# A nanobody against a Cellvibrionales acyl-CoA thioesterase

An isoleucine on a β-strand marks this site on a YbgC/FadM family acyl-CoA thioesterase from Cellvibrionales, and the starting nanobody gathers its CDR2 around it. All structures and binding effects described here are inferred by computation, not observed in experiments.

Target sequence: MNDFDMKARVYIEDTDAGGIVYYANYLRFMERARTEFFRRLGYLKPALFNGFQFVVRDVSVRYLKPAFLDDELSISVALIGVSRFAFEMSQEIHRFDERLVIGFVKSVCVEEKNKRLTKMPNKLFELLQSHTIQ

Starting nanobody: EVQLVESGGGLVQPGGSLRLSCAASGFTVNSNLMSWVRQAPGKGLEWIGRIVFGGKTYYNPSLQSLVTISRDNSKNTLYLQMNSLRAEDTATYYCARLSFKPPLEPDYWGQGTTVTVSS

A model of the two together, with the target as the first chain:
């Protein structure tokens, strides 16, 4: 599963007056793709981590080309690093073969109640390790 | 046209160090997932490490103490620094660009550069 992607259509609500996707909305597409990656592994966000959650710590994004109204986008997720406290992903957004956005995301595992850093469950850690790309 | 050209290989004595280069053209190294891979004679491919957008590096745990990946964006060039070389590090070394399209495999490879570790 190291080659996961999610498809999304650009709707008018995603665009600005000029008919292109507002730059911040790419982060929403990226987040949805990460959610579907975990769903595919049997883990739903955010309520299904049984006392813990992942919180985004770092996001880096480079915008290469705009997406337009009615474009069909492919949003990739590649799990590139995992520790007991965090995971790291590379993500890209494409229109067919054209690369529009590249990104890096680091998320940390925290206790749901107090938001303090915590270790993810061993079963989840091992599952993520097995899906980390080389 | 995408091209990757490795250089810097050669004969080196055990315990020595070597820096390999991978010159890229037709795309920007710092906007792509780049990898180093090696193949010892008669063996399969062994992943060494990768560098991602933003510059973070990831390594094969068995090689982590021996290698460092870096890049020079002004020269569009990827580097592999290798230290404390042993005879078992004799191999052809390749740089590769990873495609995010299924299957998730390198889509471009260099021709390789050969490193021989021998007295």
């Amino acid at each position: 599963m190291n080659d996961f992607d999610m498809k999304a259509r650009v709707y008018i609500e995603d665009t600005d007056a000029g008919g292109i996707v507002y730059y911040a909305n790419y982060l929403r597409f990226m987040e949805r793709a990460r959610t579907e990656f975990f769903r595919r592994l049997g883990y739903l966000k955010p309520a299904l981590f049984n006392g813990f959650q992942f919180v985004v710590r770092d996001v880096s994004v480079r915008y290469l080309k705009p997406a337009f109204l009615d474009d069909e986008l492919s949003i990739s997720v590649a799990l590139i690093g995992v520790s007991r406290f965090a995971f790291e992903m590379s993500q890209e957004i494409h229109r067919f073969d054209e690369r529009l956005v590249i990104g890096f995301v680091k998320s940390v595992c925290v206790e749901e109640k107090n938001k303090r850093l915590t270790k993810m469950p061993n079963k989840l850690f091992e599952l993520l390790q097995s899906h980390t790309i080389q | 046209e995408v091209q990757l050209v490795e250089s810097g290989g050669g004969l080196v004595q055990p315990g020595g160090s070597l820096r390999l280069s991978c010159a890229a053209s037709g795309f920007t190294v710092n906007s792509n997932l780049m990898s180093w891979v090696r193949q010892a004679p008669g063996k399969g491919l062994e992943w060494i490490g990768r560098i991602v957008f933003g510059g973070k590096t990831y390594y094969n745990p068995s090689l982590q103490s021996l290698v460092t990946i870096s890049r020079d964006n002004s020269k569009n060039t990827l580097y592999l620094q290798m230290n404390s070389l042993r005879a078992e590090d004799t191999a052809t070394y390749y740089c590769a660009r990873l495609s995010f399209k299924p299957p998730l495999e390198p889509d471009y490879w260099g021709q390789g550069t050969t490193v021989t570790v021998s007295s």

Residues are numbered sequentially along each chain, not by an antibody scheme. Each trial mutates the nanobody and compares the result with the parent sequence, the best design up to that point.

## The aromatic side chains of CDR2

Q: Trial 1 makes Tyr58→Met in CDR2. What happens when a flexible chain replaces the ring?

A: Predicted binding is weaker. Tyr58 rests on the target's Ile80 and Gly81 and hydrogen-bonds to its Glu88, whereas the methionine variant cannot be placed reliably. Methionine has neither a flat face nor a hydroxyl, and either loss could matter.

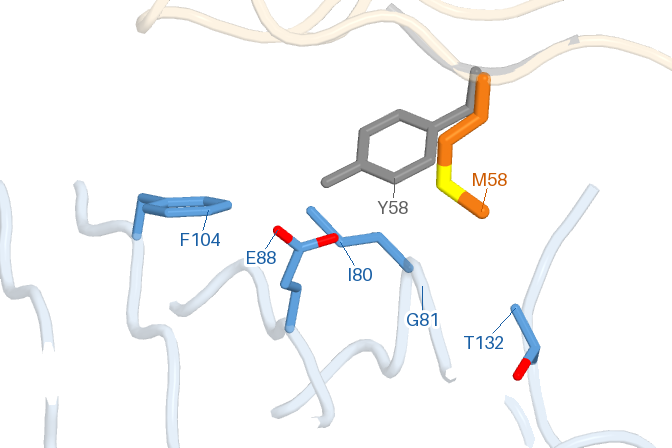
Tyr58→Met laid onto the parent's pose, with the old side chain gray, the new one orange and target residues, including Ile80, Gly81 and Glu88, blue. In every panel, a dashed line is a polar contact in that particular model; the description keeps to bonds found in a majority of the models.

Q: Trial 2 makes Tyr58→Trp. How does a different aromatic residue fare?

A: It comes out behind in the prediction, with no dependable binding geometry. Tryptophan is bulkier and carries its hydrogen-bond donor elsewhere. Together with methionine, this suggests that hydrophobicity is not enough, and that tyrosine suits the spacing between the target's Ile80 and Glu88.

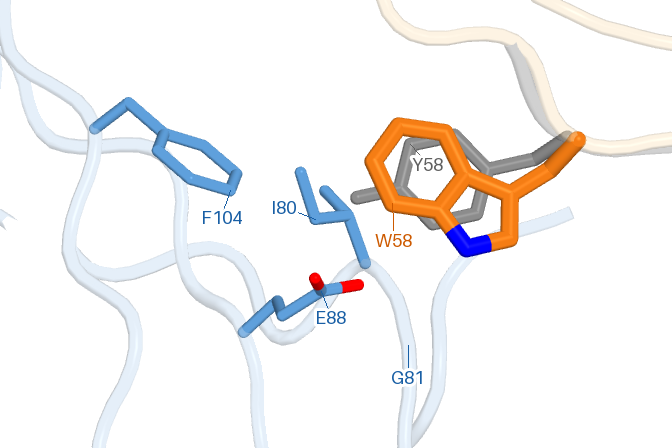
Tyr58→Trp beside target Ile80, Gly81, Glu88 and Phe104.

Q: Trial 3 makes Phe53→Tyr, also in CDR2. What does an added hydroxyl do?

A: It is predicted to impair binding. Phe53 lies across the target's Ser60, Val61, Arg62, Ile102 and Gly103, while the variant's placement is uncertain. The hydroxyl may lack room there, or may shed water without gaining a hydrogen-bond partner.

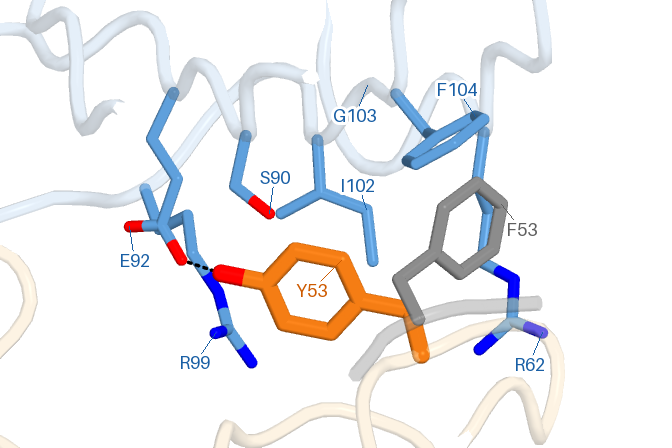
Phe53→Tyr near target Arg62, Ile102, Gly103 and Phe104.

Q: Trial 4 makes Phe53→Ser. What follows from a small, polar side chain?

A: The modelled interface deteriorates, and no clear pose emerges. Serine is probably too short to cover the strand surface around the target's Gly103, where the absence of a side chain lets a ring approach closely. The position appears to favor a ring without a polar tip.

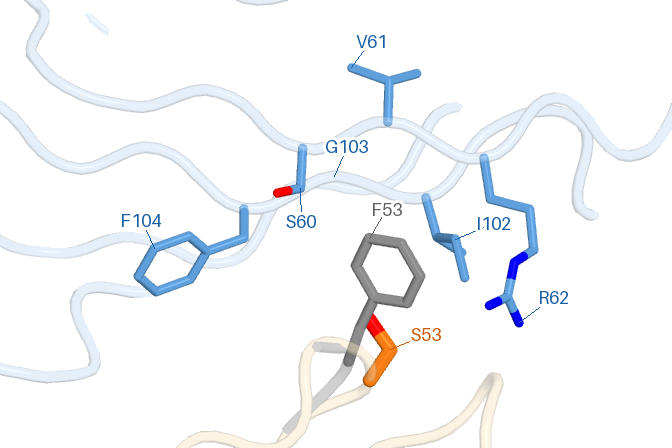
Phe53→Ser laid onto the parent's pose, with target Ser60, Val61, Arg62, Ile102 and Gly103.

## The basic side chains of CDR2 and CDR3

Q: Trial 5 makes Arg50→Val at the start of CDR2. How does it compare?

A: The mutation is predicted to be harmful. Arg50 lies against the target's Ile80, Ile133 and Gln134 and hydrogen-bonds to their backbone. Valine has neither that reach nor any side-chain donor, which may be why the variant finds no settled position.

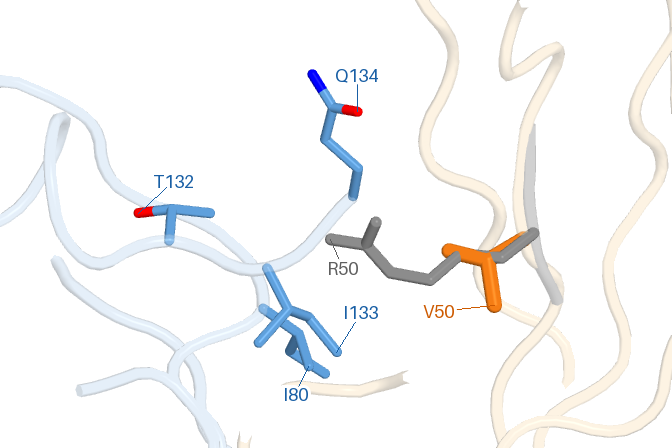
Arg50→Val laid onto the parent's pose, with target Ile80, Ile133 and Gln134.

Q: Trial 6 makes Lys56→Ser in CDR2. What is the effect of a shorter, neutral residue?

A: Predicted binding weakens. Lys56 leans on the target's Glu88 and forms a salt bridge with it, while the serine variant yields no trustworthy contacts. Losing a positive charge that can reach the carboxylate is the likely cost.

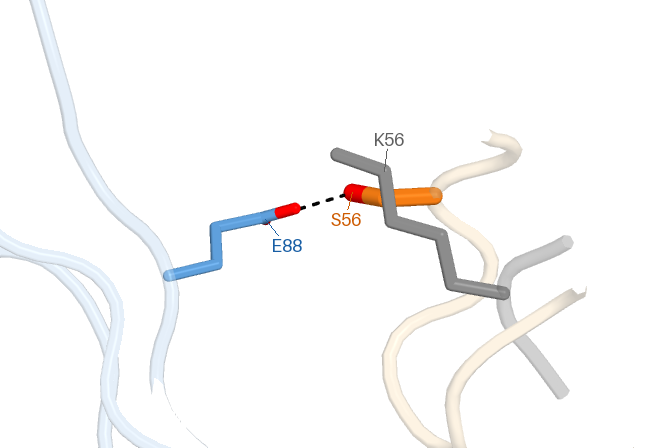
Lys56→Ser beside target Glu88.

Q: Trial 7 makes Arg50→Phe. How does a large hydrophobic residue do here?

A: This variant comes out behind in the prediction, its orientation on the target unresolved. Phenylalanine offers more bulk than valine but still cannot reproduce arginine's hydrogen bonds to the target backbone, so filling space seems insufficient.

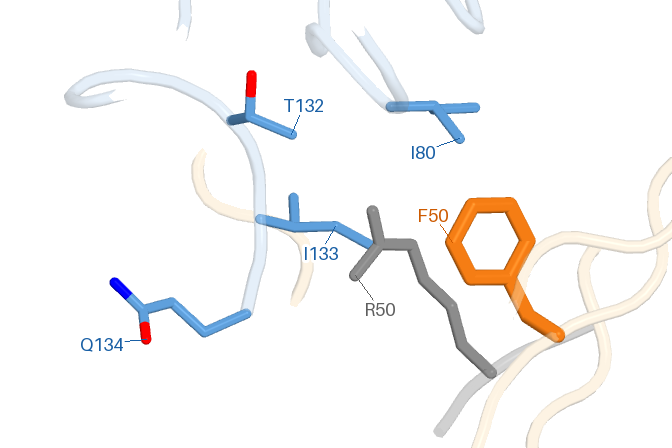
Arg50→Phe near target Ile80, Ile133 and Gln134.

Q: Trial 8 makes Lys101→Pro in CDR3. What is the result?

A: The modelled interface deteriorates. Lys101 forms a salt bridge with the target's Asp97, and the proline variant has no reliable placement. Proline both removes the charge and restricts the loop's backbone, effects that this trial cannot separate.

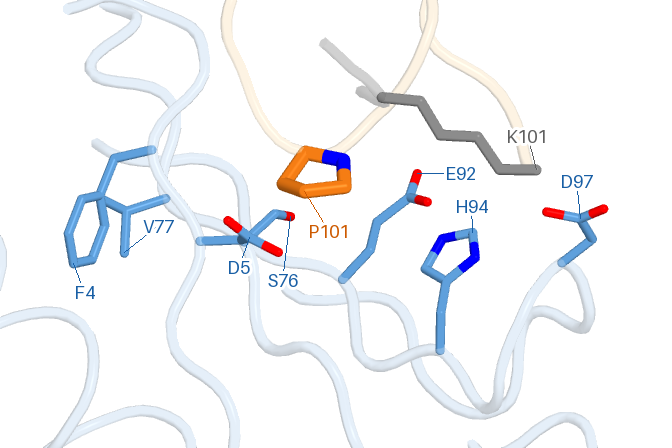
Lys101→Pro laid onto the parent's pose, with target Glu92, His94 and Asp97.

Q: Trial 9 makes Lys101→Asn. What does a neutral amide do?

A: Asparagine is also predicted to impair binding, again leaving the complex ill-defined. It gives up the salt bridge to the target's Asp97 without imposing proline's rigidity, so the loss of lysine's charge or reach is a plausible shared cause.

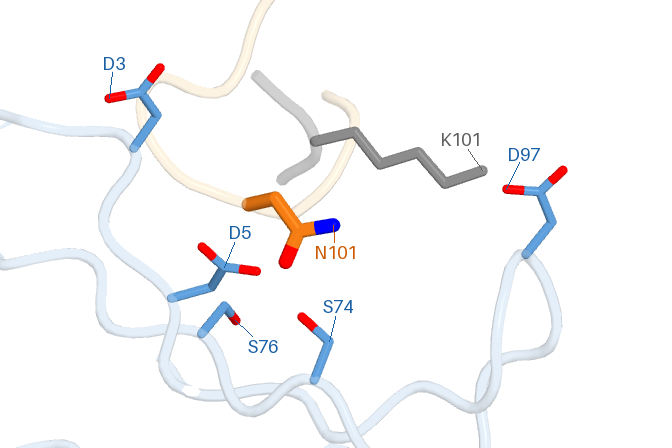
Lys101→Asn laid onto the parent's pose, with target Asp3, Asp5 and Asp97.

## CDR2 against the target's strands

Q: Trial 10 makes Val52→Lys in CDR2. How does a long, charged side chain fare?

A: Predicted binding is weaker. Val52 makes a hydrophobic contact with the target's Ile80, and with lysine the model settles on no convincing arrangement. Burying a charge beside that nonpolar side chain is probably costly.

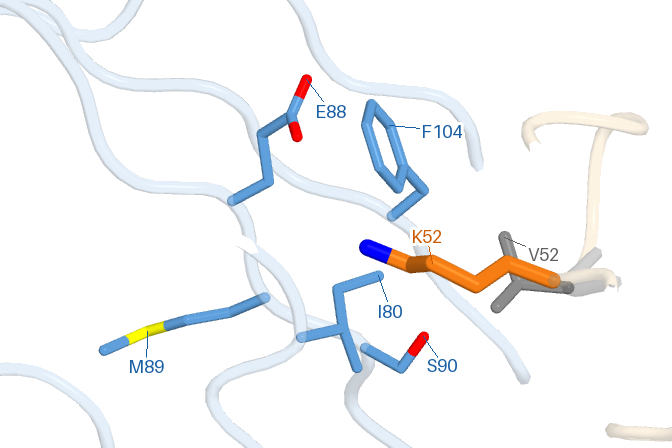
Val52→Lys laid onto the parent's pose, with target Ile80, Glu88 and Phe104.

Q: Trial 11 makes Lys56→Arg. What comes of exchanging one basic residue for another?

A: The modelled interface improves, and Arg56 enters the parent sequence. Like lysine, it forms a salt bridge with the target's Glu88, but it also lies against the target's Phe104. The flat guanidinium group suits an aromatic neighbor, a benefit that apparently outweighs approaching the positive charge of target Lys106.

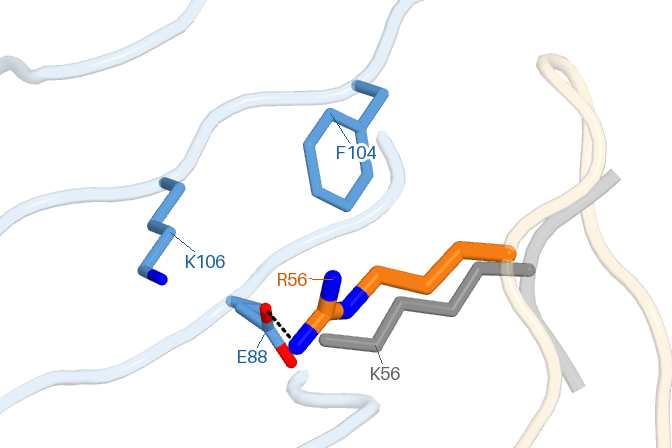
Lys56→Arg among target Glu88, Phe104 and Lys106.

Q: Trial 12 makes Val52→Ile. What difference does one more carbon make?

A: It is predicted to be helpful and is carried forward. Ile52 keeps valine's contact with target Ile80 and extends to target Phe104. Given the result with lysine, added length seems useful here when it is nonpolar.

Elsewhere, the binder's Asn30 gains a backbone hydrogen bond with target Arg62, its Phe100 meets target Gln91, and its Leu104 meets target Ala78. Binder Arg50 no longer rests on target Gln134, and binder Arg56 is no longer close to target Lys106. These shifts may contribute to the outcome.

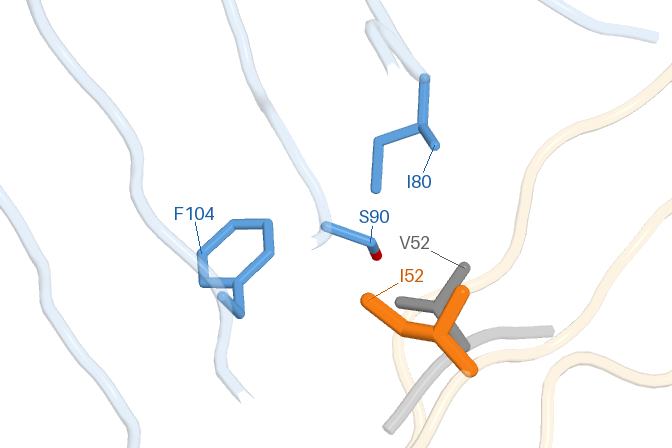
Val52→Ile beside target Ile80, Ser90 and Phe104.

Q: Trial 13 makes Arg50→Thr. How does a small hydroxyl-bearing residue compare?

A: It comes out far behind in the prediction. In this parent sequence, Arg50 hydrogen-bonds to the backbone of target Ile80 and touches target Ile133. The variant cannot be positioned with confidence. Threonine can donate a hydrogen bond, but it is probably too short to span the gap.

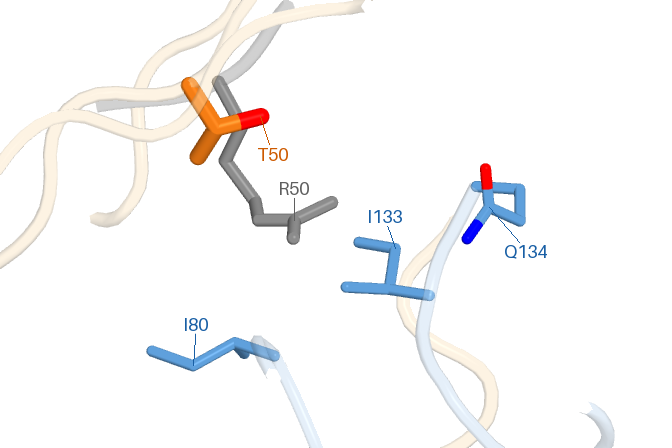
Arg50→Thr near target Ile80, Ile133 and Gln134.

## CDR3 and the target's chain ends

Q: Trial 14 makes Pro102→His in CDR3. What is the effect?

A: Predicted binding is stronger, and His102 joins the parent sequence. Pro102 sits against the target's Asp3 and Asp5, whereas histidine has no persistent partner on the target. Binder Arg56 also returns to the vicinity of the like-charged target Lys106. The contacts do not explain the gain, though removing proline might let the loop relax.

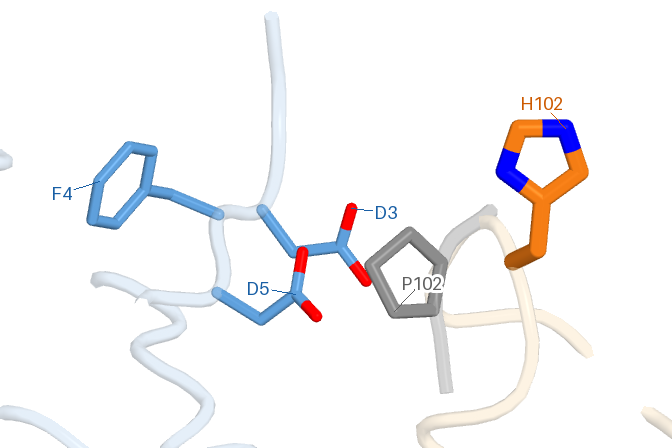
Pro102→His beside target Asp3, Phe4 and Asp5.

Q: Trial 15 makes Arg50→Asn, back in CDR2. How does an amide fare at this position?

A: The modelled interface deteriorates sharply, leaving no credible pose. Arg50 now hydrogen-bonds to the backbone of the target's Ile80 and C-terminal Gln134 while lying against its Ile80 and Ile133. Asparagine has donors but lacks arginine's length and charge, and the substitutions here together suggest that these features work in combination.

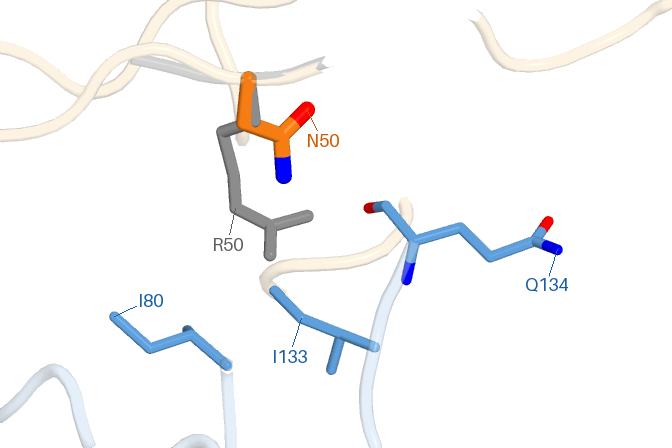
Arg50→Asn laid onto the parent's pose, with target Ile80, Ile133 and Gln134.

Q: Trial 16 makes Leu104→Trp in the binder's CDR3. What does a larger side chain do?

A: It is predicted to be very harmful. Leu104 touches target Ile133 and makes a backbone hydrogen bond with target Asp3. Tryptophan spreads over the target's Asn2, Asp3, Ala78 and Ile133, but that hydrogen bond disappears, as does the parent's salt bridge between binder Arg56 and target Asp58. The bulky ring may shift the nanobody, buying wider contact at the expense of polar interactions.

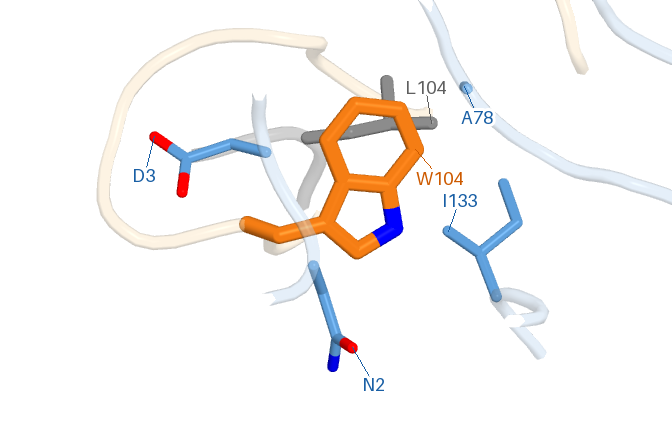
Leu104→Trp among target Asn2, Asp3, Ala78 and Ile133.

Q: Trial 17 makes Phe100→Tyr in CDR3. What follows from a hydroxyl on this ring?

A: Predicted binding is much weaker. Phe100 nestles against the target's Ser76, Ala78, Ser90, Gln91 and Glu92, of which tyrosine retains only Ser76 and Glu92. Although the patch is rich in polar residues, the hydroxyl gains no hydrogen bond and seems to push the ring out of its seat.

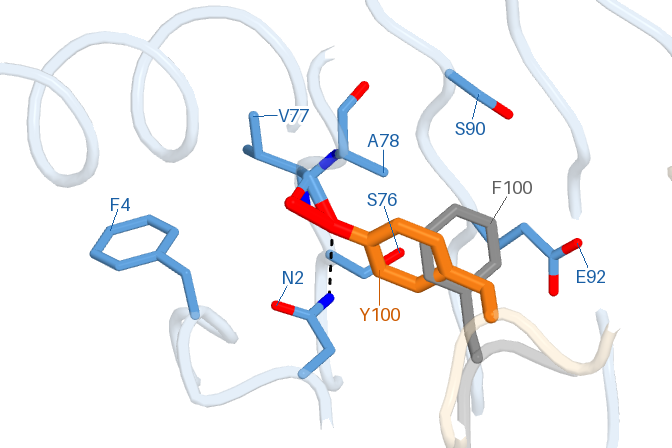
Phe100→Tyr near target Ser76, Ala78, Ser90 and Glu92.

## The whole interface

The best design overall is Val52→Ile/Lys56→Arg/Pro102→His. It comes out far ahead of the starting nanobody in the prediction, and its interface is modelled with confidence.

Final nanobody: EVQLVESGGGLVQPGGSLRLSCAASGFTVNSNLMSWVRQAPGKGLEWIGRIIFGGRTYYNPSLQSLVTISRDNSKNTLYLQMNSLRAEDTATYYCARLSFKHPLEPDYWGQGTTVTVSS

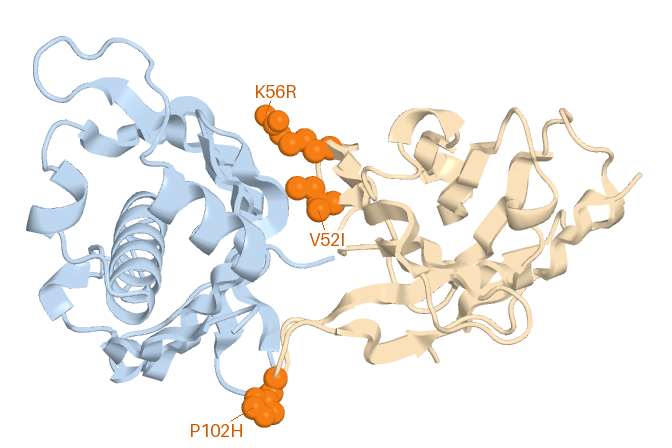
The final complex, with the target pale blue, the binder pale orange and the side chains of Val52→Ile/Lys56→Arg/Pro102→His as orange spheres.

The predictions favor a binder whose CDR2 covers the target's Ile80 and Phe104 while satisfying the polar groups around them. That means isoleucine at binder position 52 for nonpolar packing, arginine at 56 to pair with target Glu88 and Asp58, and tyrosine at 58 for both packing and a hydrogen bond. Position 50 favors arginine, which reaches the target backbone, over every alternative tried.

At binder positions 53 and 100, the predictions favor plain phenylalanine rings against the target's strands. In the rest of CDR3, they prefer leucine to tryptophan at 104, histidine to proline at 102 for unclear reasons, and lysine at 101, although its starting salt bridge is not among the final contacts. They argue against adding hydroxyls to those phenylalanines, replacing long basic side chains with neutral ones, putting lysine's charge at 52, and adding bulk that costs hydrogen bonds or salt bridges.